# Shaping a minibinder for a Uma2 family endonuclease

The target, a Uma2 family endonuclease from a Vulcanimicrobiota bacterium: MGLPMGEDNMVTTMALTERDLLKVQAAYPEYRIELRDGKVVVMSPSGSLSEVVAVNLLTSLNIFVRERRLGFCTGSGGGFHLPNGDIVAPDVTFTSRERMREAQPGFAHAVPDLAVEVKSPSDRISELEEKLAMLRELGAQATLLVDPESRTVLLNLVGEQRRTLQNGDVIELPDVLPGWSMPVEDLWPQSL

The starting binder, 64 residues long: DLEAIIAAARKSEKVVPLSDDSEFEIALIPVDDDDDDDYEYIYAVIEDKDGNFTIFPPTVTRKR

Folding the sequences together gives this model.
Amino acid sequence: MGLPMGEDNMVTTMALTERDLLKVQAAYPEYRIELRDGKVVVMSPSGSLSEVVAVNLLTSLNIFVRERRLGFCTGSGGGFHLPNGDIVAPDVTFTSRERMREAQPGFAHAVPDLAVEVKSPSDRISELEEKLAMLRELGAQATLLVDPESRTVLLNLVGEQRRTLQNGDVIELPDVLPGWSMPVEDLWPQSL
Amino acid sequence: DLEAIIAAARKSEKVVPLSDDSEFEIALIPVDDDDDDDYEYIYAVIEDKDGNFTIFPPTVTRKR
């Protein structure tokens, strides 16, 4: 026996949960799924260029962080359930040990100290910057928007004016990871 | 075309019941980009128990 279906004069407001997102992600393993402002956001896997750039950055960060036991780095597979109810998976993150004492089997329930997006051709820069701005508003101390096509990095340090970095510049995160640095040029794929 | 996207959602083989009571169902519907064969738009389409549809803004994605 089916439930009766009738017209309802009230618009039903839907609040998607972490459990709902996990069900969608399980049914669609070919996509990366986020929850933004109560809406499902669907993304493709990264292309090889953006993935190589993300790995180069992640490798540099992770070596530094592990040696000093500063916290955890995650790649694009690491989901963050944020205090505003959003669930996002930035391409590269660092989360300090003060914010996350232990890696969890499920999503991290913390705001990363550093969040990074690596732009692919299908991305709109304004949407990536909006995502990173939301993360800064929730407590991320630094964000990077990396563009492999233009070979630039938009650096946002909380309390400072946004800077655009290019080859010849060095990325530094003095409040998040004092003593870490990476030349912008080292982000891009090597010639083989 | 919204009507075509809704029709495709009703025919989808990957309809996912949401919430504990299955009050909502969701399907992800790929639509080819008319201008670029390498890309497609992905629509998230939600239907509630009353038959009302919500279609989220699409994402452009690269085909496999």

The site spans a target helix carrying R19, D20, K23 and V24, a loop from Y28 to Y31, and a strand from K39 to M43. Target loop residues M14, S44 and S122 also meet the binder.

All structures and binding outcomes here are computed predictions, with no measurements behind them. Each design modifies the incumbent, the best design so far. Residues belong to the binder unless marked as the target's.

## F56W and T61L

Q: F56 rests against target K39 and V40, and T61 against target S44. Do F56W and T61L weaken predicted binding?

A: Yes, greatly, so the starting design stays. The variant cannot be placed reliably on the target, leaving no contacts to interpret. Tryptophan may be too bulky here, but neither change is tested alone.

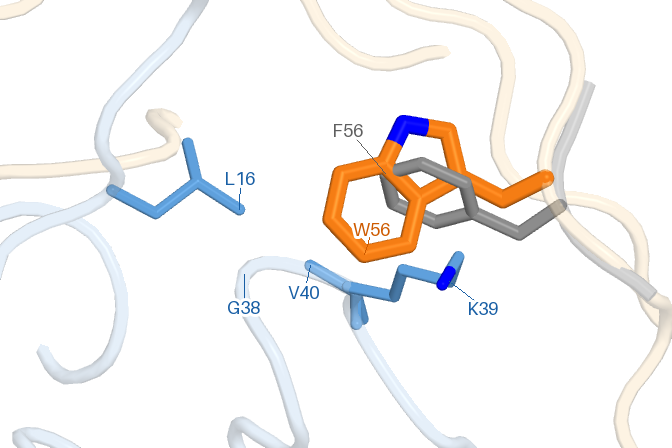
F56W near target L16, K39 and V40, overlaid on the earlier pose, with the old side chain gray, the new one orange and target residues blue. Only one of the repeated predictions is pictured each time, with dashes for its possible hydrogen bonds; the discussion ignores those that don't recur across predictions.

## L2R, F56L and T59Q

Q: L2 has no stable contact, F56 touches target K39 and V40, and T59 hydrogen-bonds to the backbone of target V42. Is modelled binding worse or better with L2R, F56L and T59Q?

A: Neither; it is about unchanged, and the incumbent stays. L56 keeps only target K39, while Q59 loses the hydrogen bond but lies against target V41 and V42. Gains and losses may cancel.

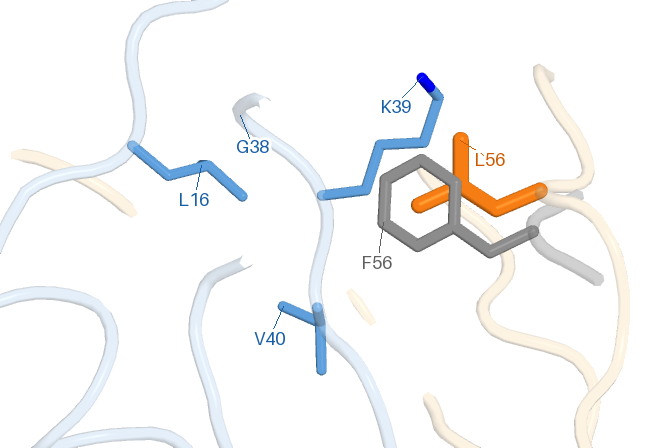
F56L beside target L16, K39 and V40.

## T61L and R62P

Q: T61 sits against target S44, and R62 grazes target S44 and P121. What is the predicted verdict on T61L with R62P?

A: Indifferent: no real change, and neither is kept. L61 reaches target Y31, V42 and M43, and P62 meets target S122. However, the binder shifts, losing F56's contact with target V40 and T59's hydrogen bond, which may offset the new packing.

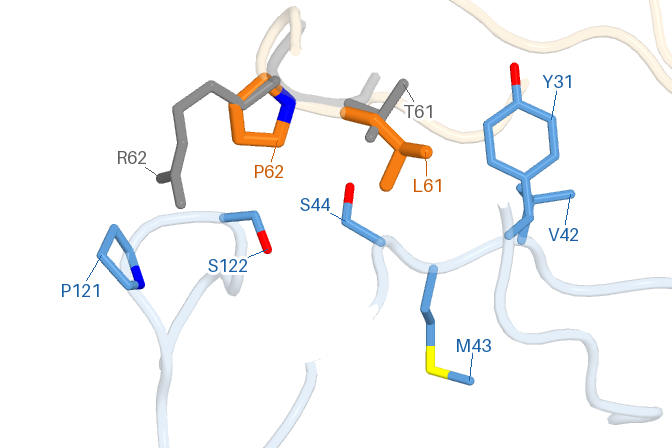
T61L and R62P near target Y31, V42, M43 and S122, with the old binder overlaid on the new pose.

## F24Y, I42V and A44G

Q: F24 touches target M14, I42 target Y31 and V42, and A44 target V40. Would F24Y, I42V and A44G make the design bind any differently from the incumbent?

A: No, essentially no differently in the prediction, so the incumbent remains. Valine preserves the contacts of I42, while Y24 and G44 lose steady contact with the target. Those lost contacts seem to contribute little here.

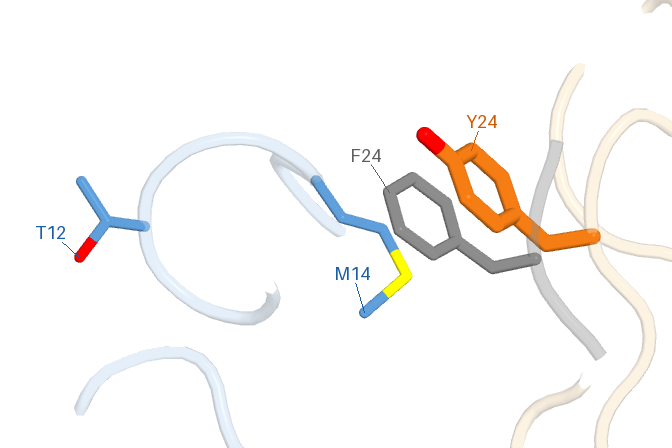
F24Y beside target T12 and M14.

## D34P and R62P

Q: D34 has no lasting contact, and R62 only brushes target S44 and P121. Do D34P and R62P hurt binding?

A: No, computed binding is essentially unchanged, and the pair is set aside. P62 again meets target S122, and T61 gains a hydrogen bond to the backbone of target S44. Both prolines appear tolerated, without evident benefit.

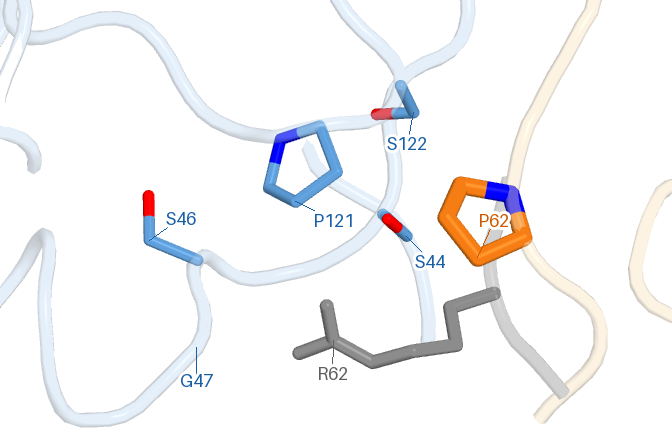
R62P near target S44, P121 and S122.

## K14F and A27F

Q: K14 lies against target Y28, hydrogen-bonds to it through its own backbone, and forms a salt bridge with target E30. Binder A27 grazes target Y28. Is K14F with A27F a gain or a loss for predicted binding?

A: Seemingly a large loss, and both are dropped. No dependable pose emerges. Phenylalanine cannot replace lysine's charge pairing, and the added rings might crowd the target loop.

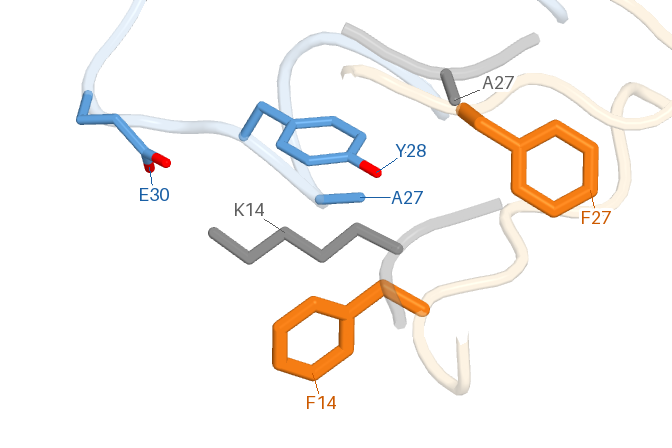
K14F and A27F beside target A27, Y28 and E30.

## D20N, L28F and E40P

Q: Binder D20 forms a salt bridge with target R19, L28 nestles among target Y28, Y31 and V42, and E40 brushes target Y31. Do D20N, L28F and E40P weaken modelled binding?

A: Yes, severely, and the incumbent stands. The pose is too uncertain to reveal why. Each change is a plausible cause: asparagine removes a charge, phenylalanine needs more room, and proline can disrupt a strand.

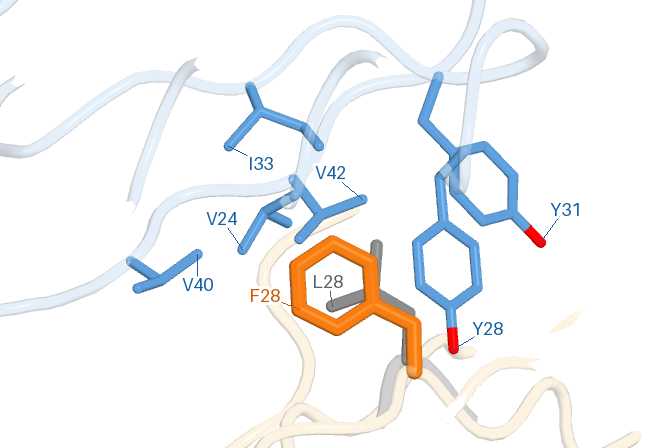
L28F among target V24, Y28, Y31, V40 and V42.

## I42W and K49I

Q: I42 contacts target Y31 and V42, while K49 has no regular target partner. Is predicted binding worse or better with I42W and K49I?

A: Worse, so neither is kept. W42 adds target Y28, but L28 trades target Y31 and V42 for target V24 and V40, and F56 loses target V40. The large ring probably displaces useful packing, despite a new hydrogen bond from R62 to the backbone of target P121.

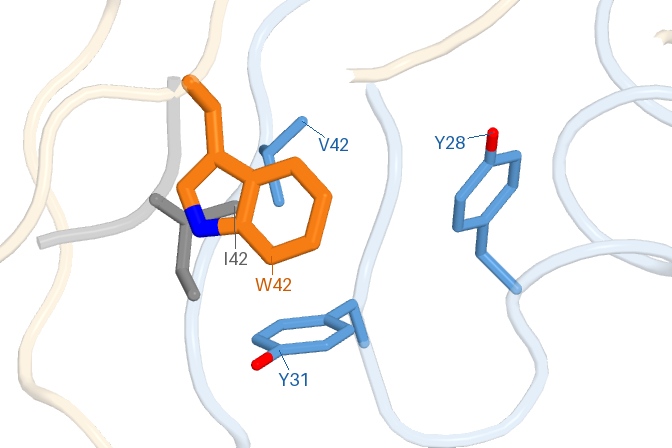
I42W beside target Y28, Y31 and V42.

## V31I and F56Q

Q: V31 makes no steady contact, and F56 leans on target K39 and V40. What is the verdict on V31I with F56Q?

A: Favorable: stronger predicted binding, and this becomes the incumbent. In a shifted pose, Q56 keeps both contacts and hydrogen-bonds to the backbone of target V40. An amide suits exposed strand backbone, and I31 still has no target partner, so Q56 is the likelier contributor, though it is not isolated.

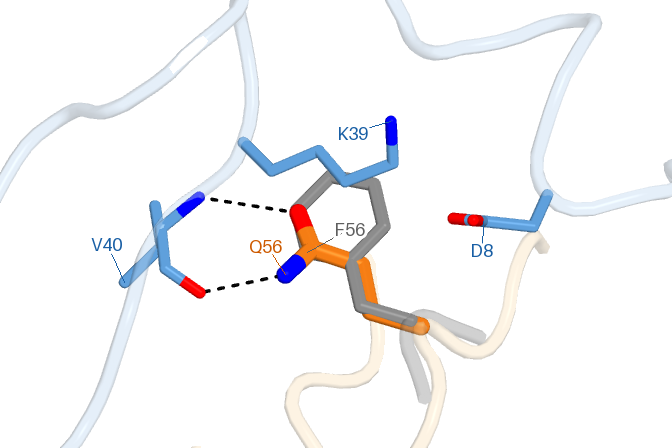
F56Q near target D8, K39 and V40, with the old binder overlaid on the new pose.

## T59F, T61L and R62P

Q: T59 touches target V42 and hydrogen-bonds to its backbone. T61 contacts target S44, which R62 just brushes. Would T59F, T61L and R62P make the design bind any differently?

A: Yes, it is expected to bind more strongly, and all three carry forward. F59 covers target V41 and V42, L61 meets target Y31, M43 and S44, and P62 reaches target S122. As the binder shifts, P17's backbone hydrogen-bonds to target K23 and binder D20 regains target R19, while I42 loses target V42.

T61L with R62P was neutral earlier. F59 may complete a hydrophobic patch along the target strand, although the inherited V31I and F56Q could also matter.

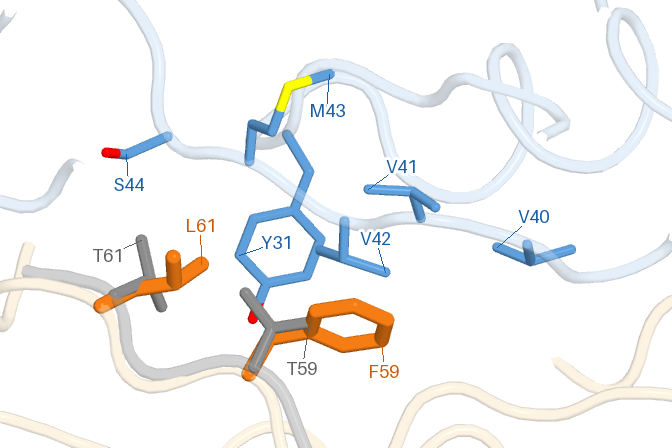
T59F and T61L against target Y31, V41, V42, M43 and S44.

## L2R and S12A

Q: L2 has no persistent contact, and S12 skims target Y28. Do L2R and S12A hurt binding?

A: Yes, they hurt predicted binding and are set aside. Neither new residue steadily touches the target, and K14 even gains a hydrogen bond to the backbone of target A27. The contacts do not explain this loss.

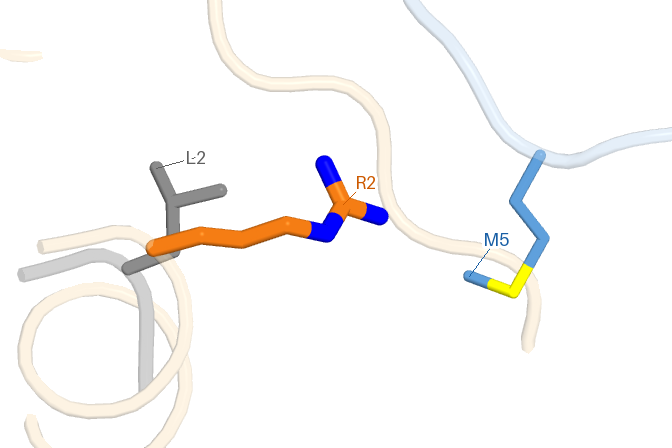
L2R with target M5.

## L2R, K14R and D32P

Q: K14 engages target Y28 and E30, while L2 and D32 lack stable contacts. Are L2R, K14R and D32P together a gain or a loss?

A: Seemingly a gain in computed binding, giving a new incumbent. R14 keeps lysine's interactions and hydrogen-bonds to the backbone of target A27, while L61 picks up target V42. Arginine's broad charged group may serve an acid and a backbone carbonyl at once. R2 and P32 make no steady contact, but indirect contributions remain possible.

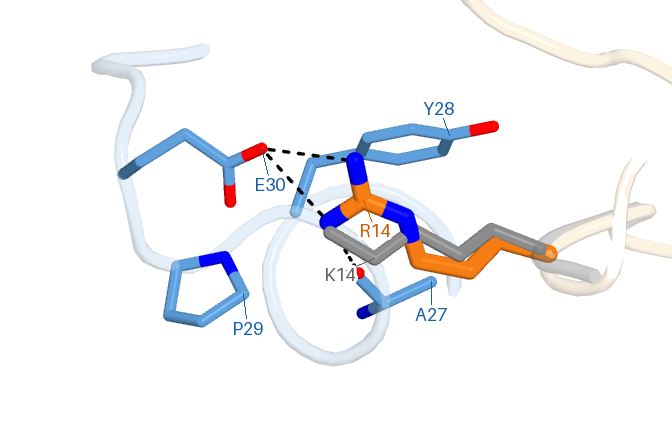
K14R beside target A27, Y28, P29 and E30.

## L28W, I42T and F59V

Q: L28 touches target Y28, Y31 and V42, I42 target Y31, and F59 target V41 and V42. Do L28W, I42T and F59V weaken predicted binding?

A: Yes, sharply, and the incumbent holds. W28 and T42 both lose target Y31, and V59 loses target V41. The binder shifts, breaking the salt bridge to target R19 and the contacts of I26 and P62. Enlarging one side chain while shrinking others likely spoils the hydrophobic fit.

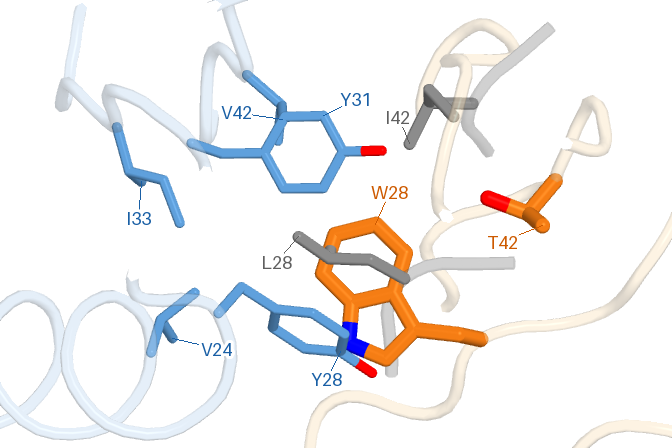
L28W and I42T among target V24, Y28, Y31 and V42.

## F24M, L28F and L61W

Q: F24 contacts target M14, L28 target Y28, Y31 and V42, and L61 target Y31, V42 and M43. Is modelled binding worse or better with F24M, L28F and L61W?

A: Far worse, so none is kept. M24 retains target M14, but F28 moves toward target V24 and V40, losing its backbone hydrogen bond. W61 reaches target Y28 and hydrogen-bonds to target Y31. In the shifted pose, R14 loses target A27 and Y28, suggesting that the larger rings pry it away.

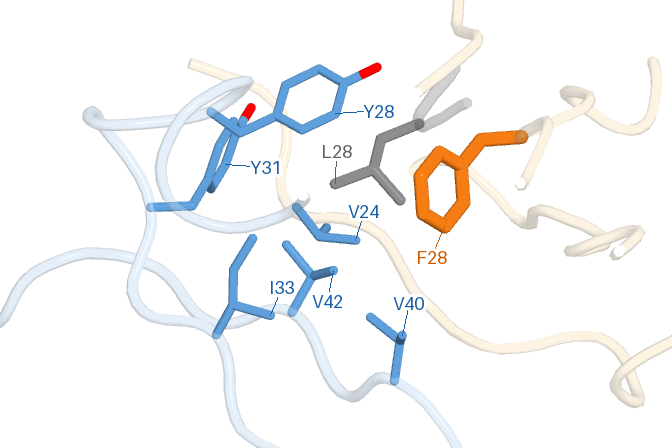
L28F surrounded by target V24, Y28, Y31, V40 and V42.

## L18M, A27T and Q56R

Q: L18 rests on target L16 and D20, and binder A27 grazes target Y28. Q56 touches target K39 and hydrogen-bonds to target V40. What is the verdict on L18M, A27T and Q56R?

A: Unfavorable: much weaker predicted binding, and the incumbent stays. There is no trustworthy pose to inspect. Repulsion between R56 and target K39 is one possibility, but the other changes cannot be excluded.

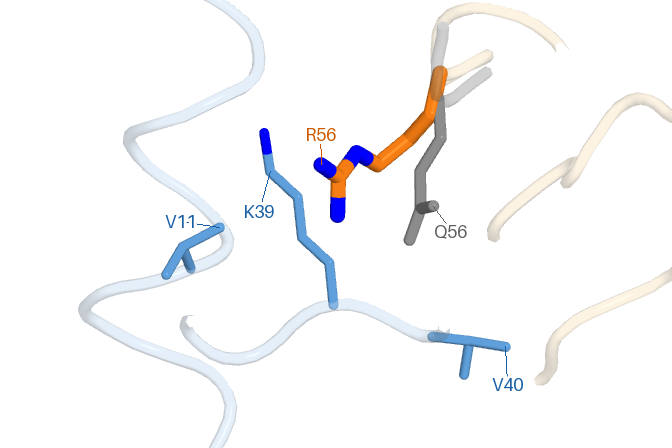
Q56R near target V11, K39 and V40, overlaid on the earlier pose.

## F24Y, I55S and L61Q

Q: F24 touches target M14, I55 has no steady target partner, and L61 sits among target Y31, V42 and M43. Would F24Y, I55S and L61Q make the design bind any differently?

A: Yes, far more weakly in the prediction, so they are dropped. Q61 touches only target S44, and Y24 loses target M14. Since F24Y was tolerated in an earlier combination, lost hydrophobic packing at 61 is the stronger suspect, though S55 might also unsettle its own strand.

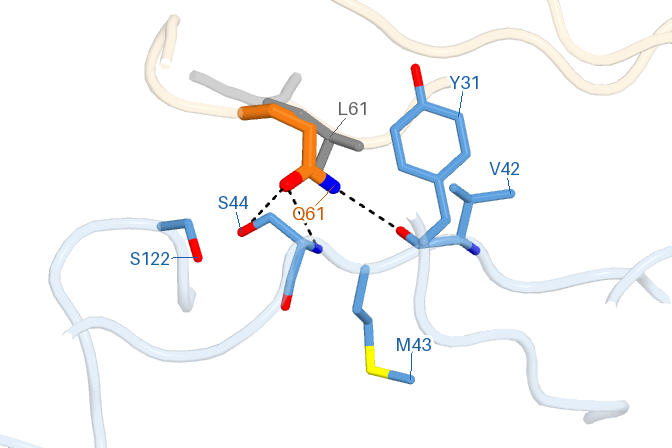
L61Q near target Y31, V42, M43 and S44.

## L18Y, A27G and L61M

Q: L18 contacts target L16 and D20, binder A27 brushes target Y28, and L61 meets target Y31, V42 and M43. Do L18Y, A27G and L61M hurt binding?

A: Yes, computed binding suffers badly, and the incumbent remains. Y18 has no stable contact, and M61 trades target Y31 for target S44. The binder shifts: S19 switches from target D20 to target K23, D21 replaces binder D20 opposite target R19, and I26 loses target V40. Losing both leucines' packing may be responsible, and glycine could also loosen its strand.

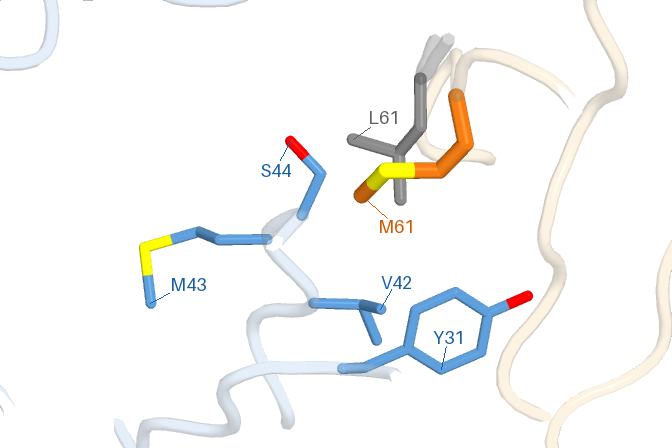
L61M beside target Y31, V42, M43 and S44.

## What this target wants

The best design overall comes from the L2R, K14R and D32P step and also carries V31I, F56Q, T59F, T61L and R62P. It is predicted to bind far better than the start, with a confidently modelled interface.

Its sequence: DREAIIAAARKSERVVPLSDDSEFEIALIPIPDDDDDDYEYIYAVIEDKDGNFTIQPPFVLPKR

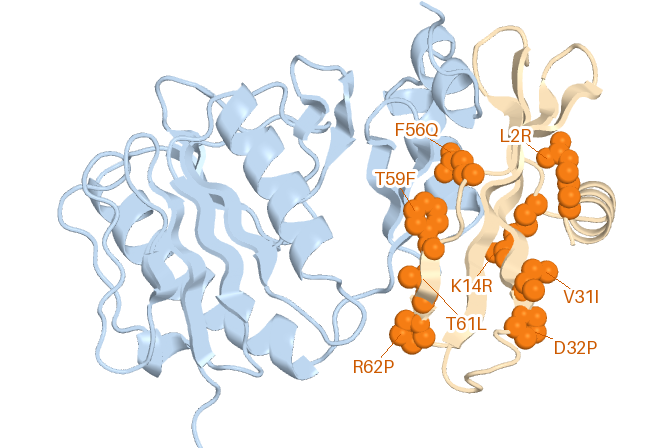
The final complex, with the target pale blue, the binder pale orange and side chains that differ from the start as orange spheres.

The predictions favor a hydrophobic center of moderately sized side chains: L28, I42 and L61 around target Y31, with I26 on target V40. Along the target strand, they favor a neutral hydrogen-bonding side chain at 56 and an aromatic ring at 59, with proline at 62 fitting against target S122.

Around that center, they favor arginine at 14 to engage target A27, Y28 and E30. At the target helix, the best design retains the aliphatic V16 and L18, backbone hydrogen bonds from P17 and S19, and an acid at 20 facing target R19.

Because the changes come in groups, individual warnings are tentative. The predictions disfavor designs with large rings at 14, 18, 28 or 42, tryptophan at 56 or 61, arginine at 56, or polar replacements at 42 or 61. They tend to favor new contacts that leave the central packing and the hold on the target's Y28 loop in place.